Researcher: The target is a bacterial NADPH-dependent FMN reductase, or possibly one domain of it: MSDNPPPLNILAFAGSLRSNSYNRRLVRAAAGAAPAGLLLTVHDTIADVPLFDEDLESADPAGPAGVKRLRAAIAAADGVLIATPEYSQSLPGVLKNTLDWLSRDDAEYRTVLSAKPVAIIGATPGHWGTKLAQSQLRHTLTAMGALTMASPQLYVAEAAAAYNNDADDFDAATRKRLQRFLEGFQAWVQLLQGRASRG

The starting minibinder is: MTAEEAAELMREKHARHLATTDDPTDRGLAANIFGGGLEMIADIDRDPGLSPEEKSAHYRNYLDHAEVNYLLIRDAVRAAR

Folding the sequences together gives this model.
């Protein structure tokens, strides 16, 4: 009957706790740059995810409240977008910790990223633009069974120069790169669901 | 290993897997994953801060991961159909 499928819901979050993180800003900019048919919901923080501890898991197999909240949001989404900082050429500890929790089976959602479409973006003030952190994160996501998009890729180097403080948003060039990236991610999710992609 | 050698090996892996299937979904997955591998090789090659040995290690990692990722994702998609 309808030729227009419902929009794809994407859960987006940053692997950073700081309120002024470029990666939290990048997630918000991505939400504003999403093409028709792709709706990004920003998971506001991962600060409520405690350090992974098997004693906490044993006490409550569904996990602490922050883990339950994130698992439910991921389970409800058609795909996940992760914006990663880069520390020591790798992903930050807070993001790895969150993934440790998400790698566990629970009573309701099991391994919630298994077979989930995922895409990675990142921003840093440095020249790498998170390219090496993304490589490490991709390895971890593969081990968890996530279906991570390999092309296109998006790395925002020199994020301070790319960010327009007066507009409180990334510059037009970066926003256009985000739009093209998200078009690619939309096609990726559609491919994985067996839906035809239409530009 | 040079970027050109790595890229050629990535294209060989892509062609070899294309030869095993006429399924448009399989072929689309392969194009994304092996194309992403080519992007990663090119990005590392352009990095002036990496030695040739460091670059070569990254290329080998990308070559290994691309094929594993393709097979994993292909099998997951086939199982879901």
């Amino acid at each position: 009957m309808s030729d227009n499928p419902p929009p794809l819901n994407i859960l987006a979050f940053a692997g950073s706790l700081r309120s002024n993180s470029y990666n939290r800003r990048l997630v918000r900019a991505a939400a504003g740059a999403a093409p028709a048919g792709l709706l990004l919901t920003v998971h506001d923080t991962i600060a409520d995810v405690p350090l992974f501890d098997e004693d906490l898991e044993s006490a409550d197999p569904a996990g602490p409240a922050g883990v339950k909240r994130l698992r439910a949001a991921i389970a409800a989404a058609d795909g996940v977008l992760i914006a990663t900082p880069e520390y020591s050429q790798s992903l930050p500890g807070v993001l790895k910790n969150t993934l440790d929790w998400l790698s566990r089976d629970d009573a309701e959602y099991r391994t919630v990223l298994s077979a989930k479409p995922v895409a990675i973006i990142g921003a840093t003030p440095g020249h790498w633009g998170t390219k090496l952190a993304q490589s490490q994160l991709r390895h971890t996501l593969t081990a968890m069974g996530a279906l991570t998009m390999a092309s296109p890729q998006l790395y925002v180097a020199e994020a301070a120069a790319a960010y327009n403080n007066d507009a409180d948003d990334f510059d037009a060039a970066t926003r256009k790169r985000l739009q093209r990236f998200l078009e690619g991610f939309q096609a990726w999710v559609q491919l994985l669901q067996g839906r035809a992609s239409r530009g | 290993m040079t970027a050109e050698e790595a890229a050629e090996l990535m294209r060989e892996k892509h062609a070899r897997h294309l030869a095993t299937t006429d399924d448009p979904t399989d072929r689309g997955l392969a194009a994304n994953i092996f194309g992403g591998g080519l992007e990663m090789i090119a990005d590392i090659d352009r990095d002036p801060g990496l030695s040739p040995e460091e670059k070569s290690a990254h290329y080998r990692n990308y070559l290994d991961h691309a094929e594993v990722n393709y097979l994993l994702i292909r099998d997951a998609v086939r199982a879901a159909r």

How does it sit?

Modeller: Every structure and outcome here is a computed picture of the interface, not a laboratory measurement. Residues we name up to 81 are the binder's, and higher numbers are the target's. On binder helix 2, T25 and L29 lie against target L191, while N32, G36 and E39 hydrogen-bond to the target loop from A150 to Q153. Binder D47 pairs with target K131, and I73 on helix 3 meets target L147.

Researcher: The first step is G36→P + L72→Y. The G36 backbone bonds to target Q153, and L72 grazes T142. Is this predicted to weaken or strengthen binding?

Modeller: To weaken it greatly, so the start remains our baseline. Y72 bonds to the target's G145 backbone and P36 meets S151, but the binder shifts, and N32 and E39 lose hydrogen bonds to the loop. Proline may distort helix 2, though neither mutation is tested alone.

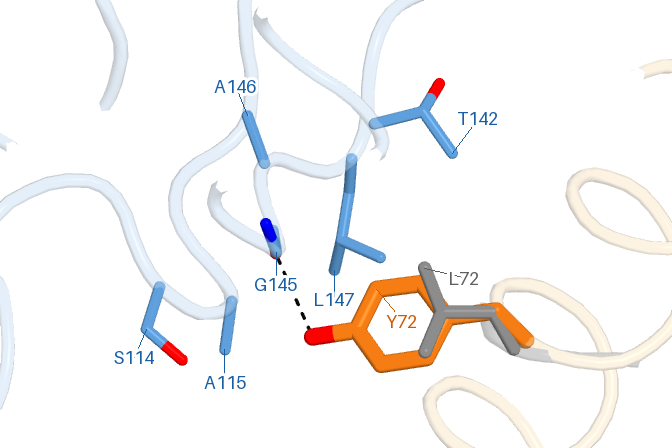
L72→Y near target T142, G145 and L147, with the old side chain gray, the new one orange and target residues blue. Only one of the repeated predictions is pictured each time, with dashes for its possible hydrogen bonds; the description keeps to bonds found in a majority of the models.

Researcher: N61 only brushes target S135. True or false: N61→D changes predicted binding very little.

Modeller: False; predicted binding improves, and D61 joins the baseline. It touches and hydrogen-bonds to target H139, while binder H65 gains a bond to T142. The carboxylate plausibly offers the histidine a good acceptor in this setting.

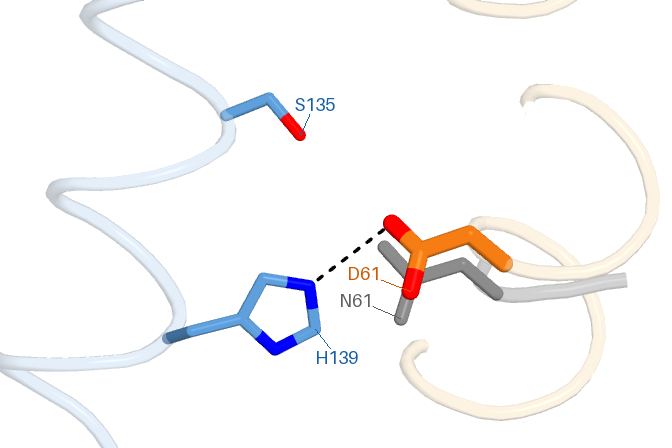
N61→D beside target S135 and H139.

Researcher: Next is T25→W + G28→M + E39→L. T25 rests on target L191, G28 grazes it, and E39 bonds to S151 and the Q153 backbone. Is this a stronger or weaker predicted binder than the baseline?

Modeller: Far weaker, and it is dropped. The binder sits differently, with W25 and M28 against target A187 and L191, and L39 against R138, A150 and Q153. Leucine cannot make glutamate's side-chain hydrogen bonds, though the added bulk could also explain the move.

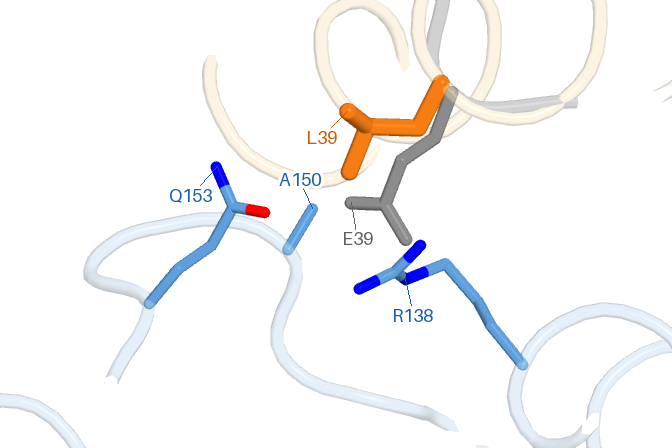
E39→L near target R138, A150 and Q153, with the old binder laid onto the new pose.

Researcher: In H58→Y + H65→V + D75→R, H58 skims target L132, H65 lies against R138, H139 and T142, and D75 has no lasting contact. Does modelled binding weaken or strengthen?

Modeller: It weakens, so the baseline stays. Y58 settles on target L132, but V65 and R75 hold nothing steadily, and the bond from D61 to H139 disappears. Valine may be too short to replace the histidine.

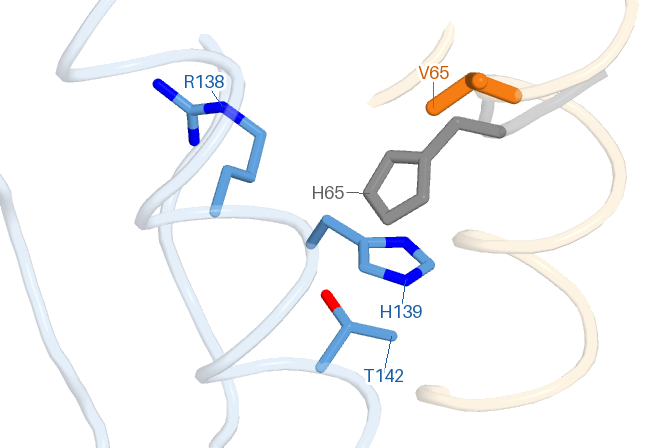
H65→V beside target R138, H139 and T142.

Researcher: I44 contacts target K131, and V77 contacts L192. True or false: I44→L + V77→I makes little difference to computed binding.

Modeller: True, and neither is kept. I77 still meets target L192, L44 only skims W128, K131 and L132, and binder T25 leaves L191. These similar hydrophobic side chains seem to add nothing useful.

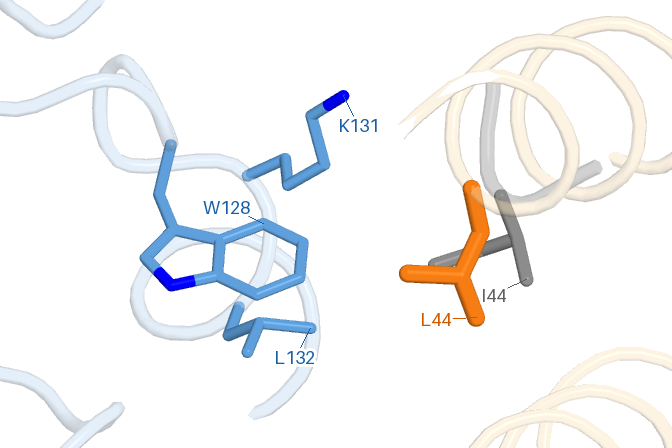
I44→L near target W128, K131 and L132.

Researcher: L29 sits on target W188 and L191, and L50 on W128. Is L29→I + L50→F expected to bind more strongly or more weakly?

Modeller: More strongly, and both enter the baseline. I29 meets target W188 and L192, and F50 meets L132. Binder N69 also gains a bond to T142, and L72 reaches G145. A better fit to either hydrophobic patch could be responsible.

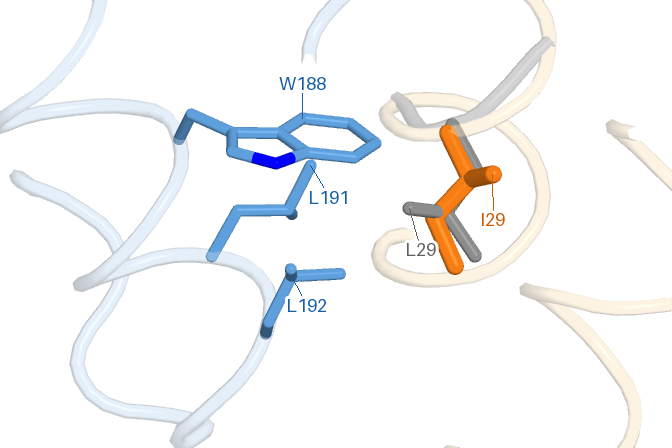
L29→I beside target W188, L191 and L192.

Researcher: I29→M changes the residue now touching target W188 and L192. Does predicted binding weaken or strengthen?

Modeller: It weakens, so I29 stays. Methionine touches the same pair, but contacts elsewhere rearrange: binder M40 leaves target R138, and D61 loses its bond to H139. The stiffer, branched isoleucine may seat the helix better.

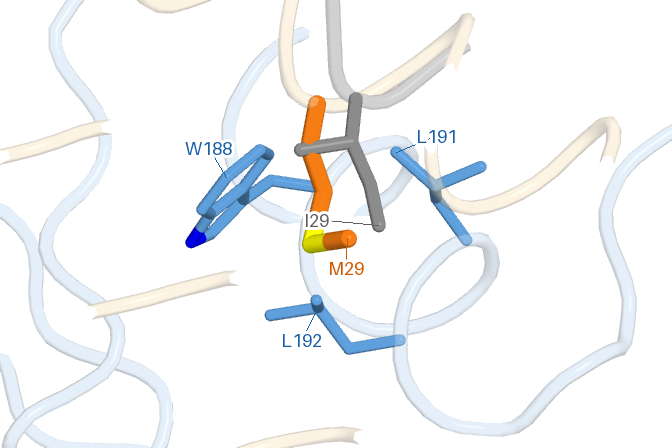
I29→M beside target W188, L191 and L192.

Researcher: D61 hydrogen-bonds to target H139. True or false: D61→E hardly alters modelled binding.

Modeller: True, and the baseline keeps D61. E61 bonds to both S135 and H139, while binder L72 leaves target G145. Either carboxylate length appears to fit, and the extra bond brings no clear benefit.

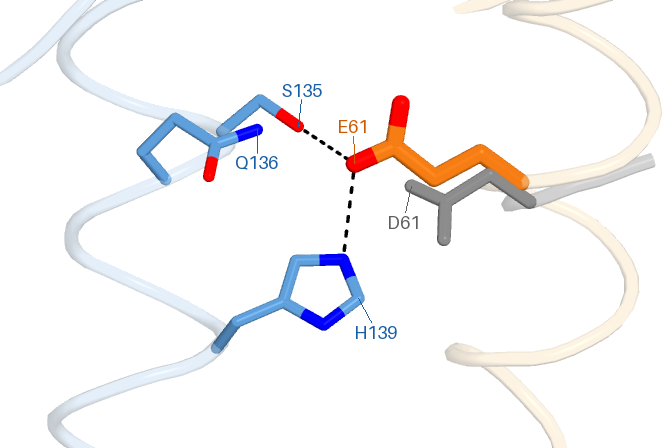
D61→E near target S135, Q136 and H139.

Researcher: Consider I29→L + F34→L. I29 lies against target W188 and L192, while F34 has no stable target partner. Is the variant a stronger or weaker predicted binder?

Modeller: Much weaker, and it is set aside. L29 trades target L192 for L191, L34 still has no partner, and binder M40 loses R138 and Q153. Earlier baselines carry L29, so the size of the drop suggests that F34 may support the binder's own fold, although this pair cannot establish that.

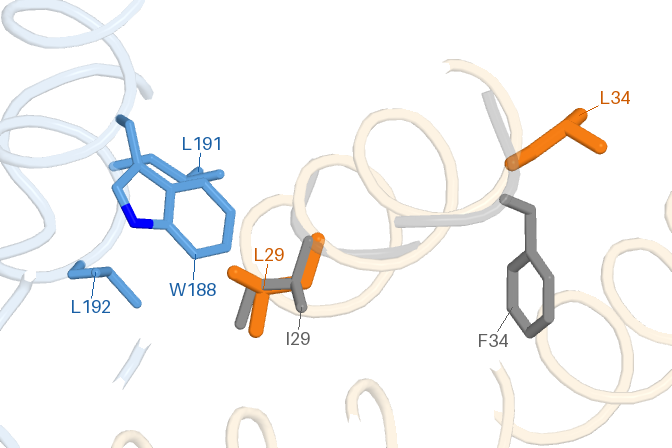
I29→L + F34→L with target W188, L191 and L192.

Researcher: Now G36→P + D43→P + H65→E. G36 bonds to target Q153, D43 forms a salt bridge with K131, and H65 bonds to T142 while touching R138 and H139. Does computed binding weaken or strengthen?

Modeller: It weakens sharply, leaving the baseline unchanged. P36 meets target S151, P43 touches K131 and Y155 without the salt bridge, and E65 bonds to H139. Binder E39 loses S151. Two prolines probably strain helix 2, though losing the histidine may contribute.

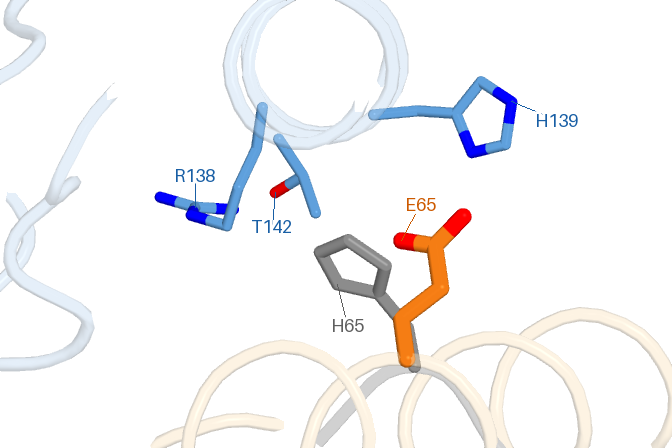
H65→E beside target R138, H139 and T142.

Researcher: L72 rests on target G145. True or false: L72→V leaves expected binding much as it is.

Modeller: True, and L72 is retained. The shorter valine has no steady contact, and binder H65 loses its contact with target R138 and its bond to T142. Those interactions appear dispensable here.

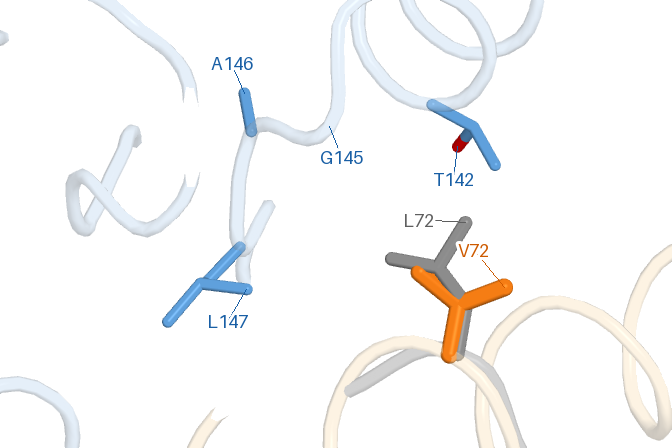
L72→V near target T142, G145, A146 and L147.

Researcher: D61→T + H65→L + L72→T replaces the residues bonding to target H139 and T142 and the one touching G145. Is that a stronger or weaker binder in the predictions?

Modeller: Weaker, so none is carried forward. T61 has no lasting contact, L65 just brushes target H139, and T72 grazes T142. Loosening several points along helix 3 at once likely costs more than loosening one.

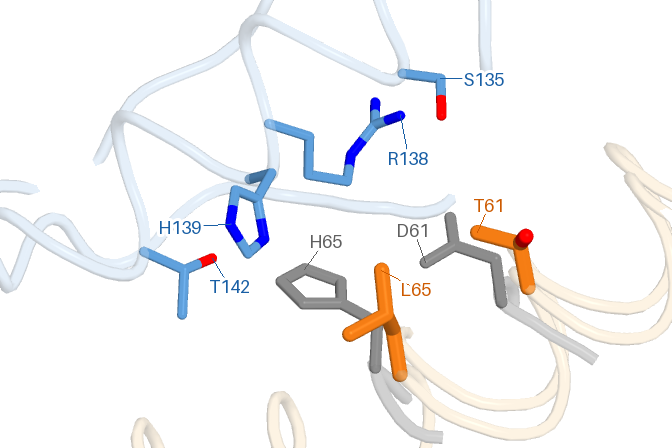
H65→L + D61→T with target S135, R138, H139 and T142.

Researcher: G36 bonds through its backbone to target Q153, and H65 engages R138, H139 and T142. Is G36→S + H65→E predicted to weaken or strengthen binding?

Modeller: To weaken it greatly, and the baseline holds. S36 bonds to target Q153 and the A150 backbone, but binder E39 loses its bonds to that loop, and E65 only skims S135 and H139. Even serine may crowd the loop, although every replacement of G36 comes with other mutations.

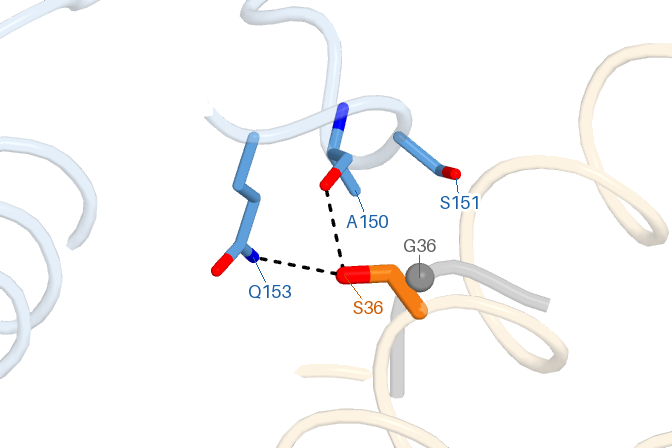
G36→S beside target A150, S151 and Q153.

Researcher: F50 touches target L132, while H65 and N69 both bond to T142. True or false: F50→L + H65→I + N69→G changes modelled binding very little.

Modeller: True, and the variant is not adopted. L50 and G69 lack steady contacts, but I65 lies against target H139 and T142, and binder M40 gains A150. That packing may offset the lost bonds.

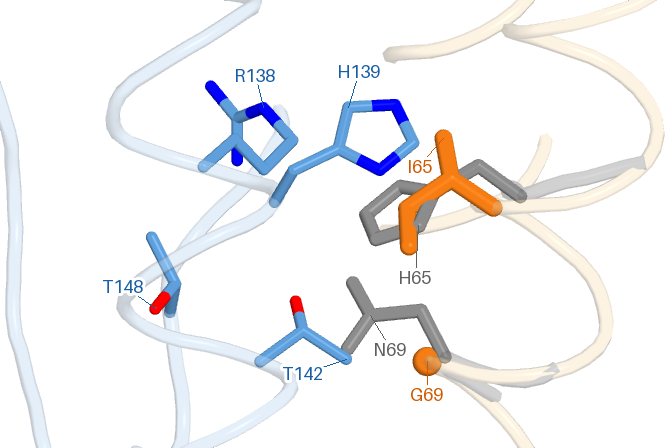
H65→I + N69→G with target R138, H139, T142 and T148.

Researcher: In I44→M + D61→N + I73→T, I44 grazes target K131 and L132, D61 bonds to H139, and I73 touches L147 and W188. Is this a stronger or weaker predicted binder?

Modeller: Stronger, and it becomes the baseline. M44 still only grazes its neighbours, N61 bonds to target S135, and T73 adds L192. Binder I29 gains L191 and I33 gains A150, while N69 loses its bond to T142. The smaller threonine may let the helices settle closer, but no mutation can be credited alone. Aspartate's earlier advantage at 61 may depend on context or be outweighed here.

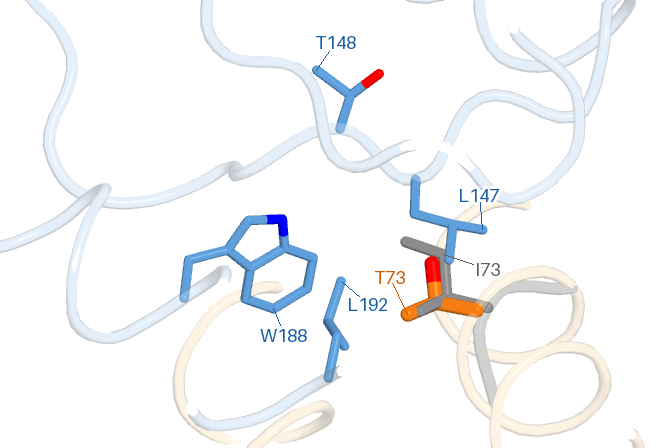
I73→T near target L147, T148, W188 and L192.

Researcher: Which design comes out best overall?

Modeller: That last variant, predicted to bind far better than the start, with a confidently modelled interface. Position 61 is asparagine again, so it differs from the start by L29→I + I44→M + L50→F + I73→T: MTAEEAAELMREKHARHLATTDDPTDRGIAANIFGGGLEMIADMDRDPGFSPEEKSAHYRNYLDHAEVNYLLTRDAVRAAR

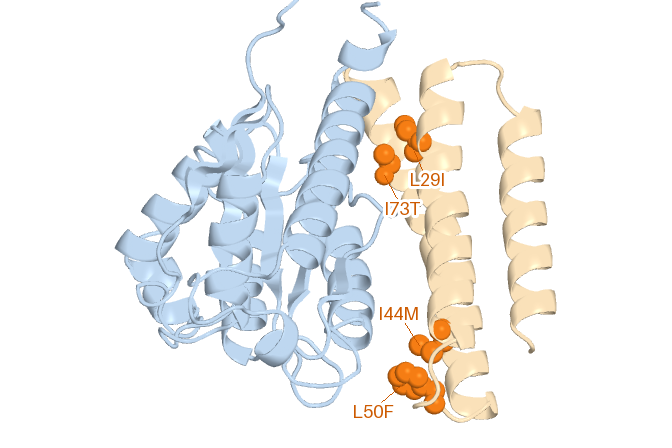
The whole final complex, with the target pale blue, the binder pale orange and side chains that differ from the start as orange spheres.

Researcher: What does this target want from a binder?

Modeller: The predictions favor hydrophobic contact on both sides of a hydrogen-bonded centre. Target W188, L191 and L192 suit isoleucine at binder position 29, supported by T25, I33, T73 and V77. Across the site, F50 covers target W128 and L132, while acidic D43 and D47 pair with K131. In between, the target's A150 to Q153 loop suits glycine at 36, flanked by polar N32 and E39, with M40 packing alongside.

Helix 3 is more tolerant. Asparagine, aspartate or glutamate can supply a hydrogen bond at 61, and 65 seems to need a side chain that can reach target T142, such as histidine or isoleucine. The predictions disfavor methionine at 29. Less certainly, because the mutations come in groups, they also disfavor prolines in helix 2, bulk at 25 and 28, replacing F34, G36 or E39, and giving up the contacts at 61 and 65 together.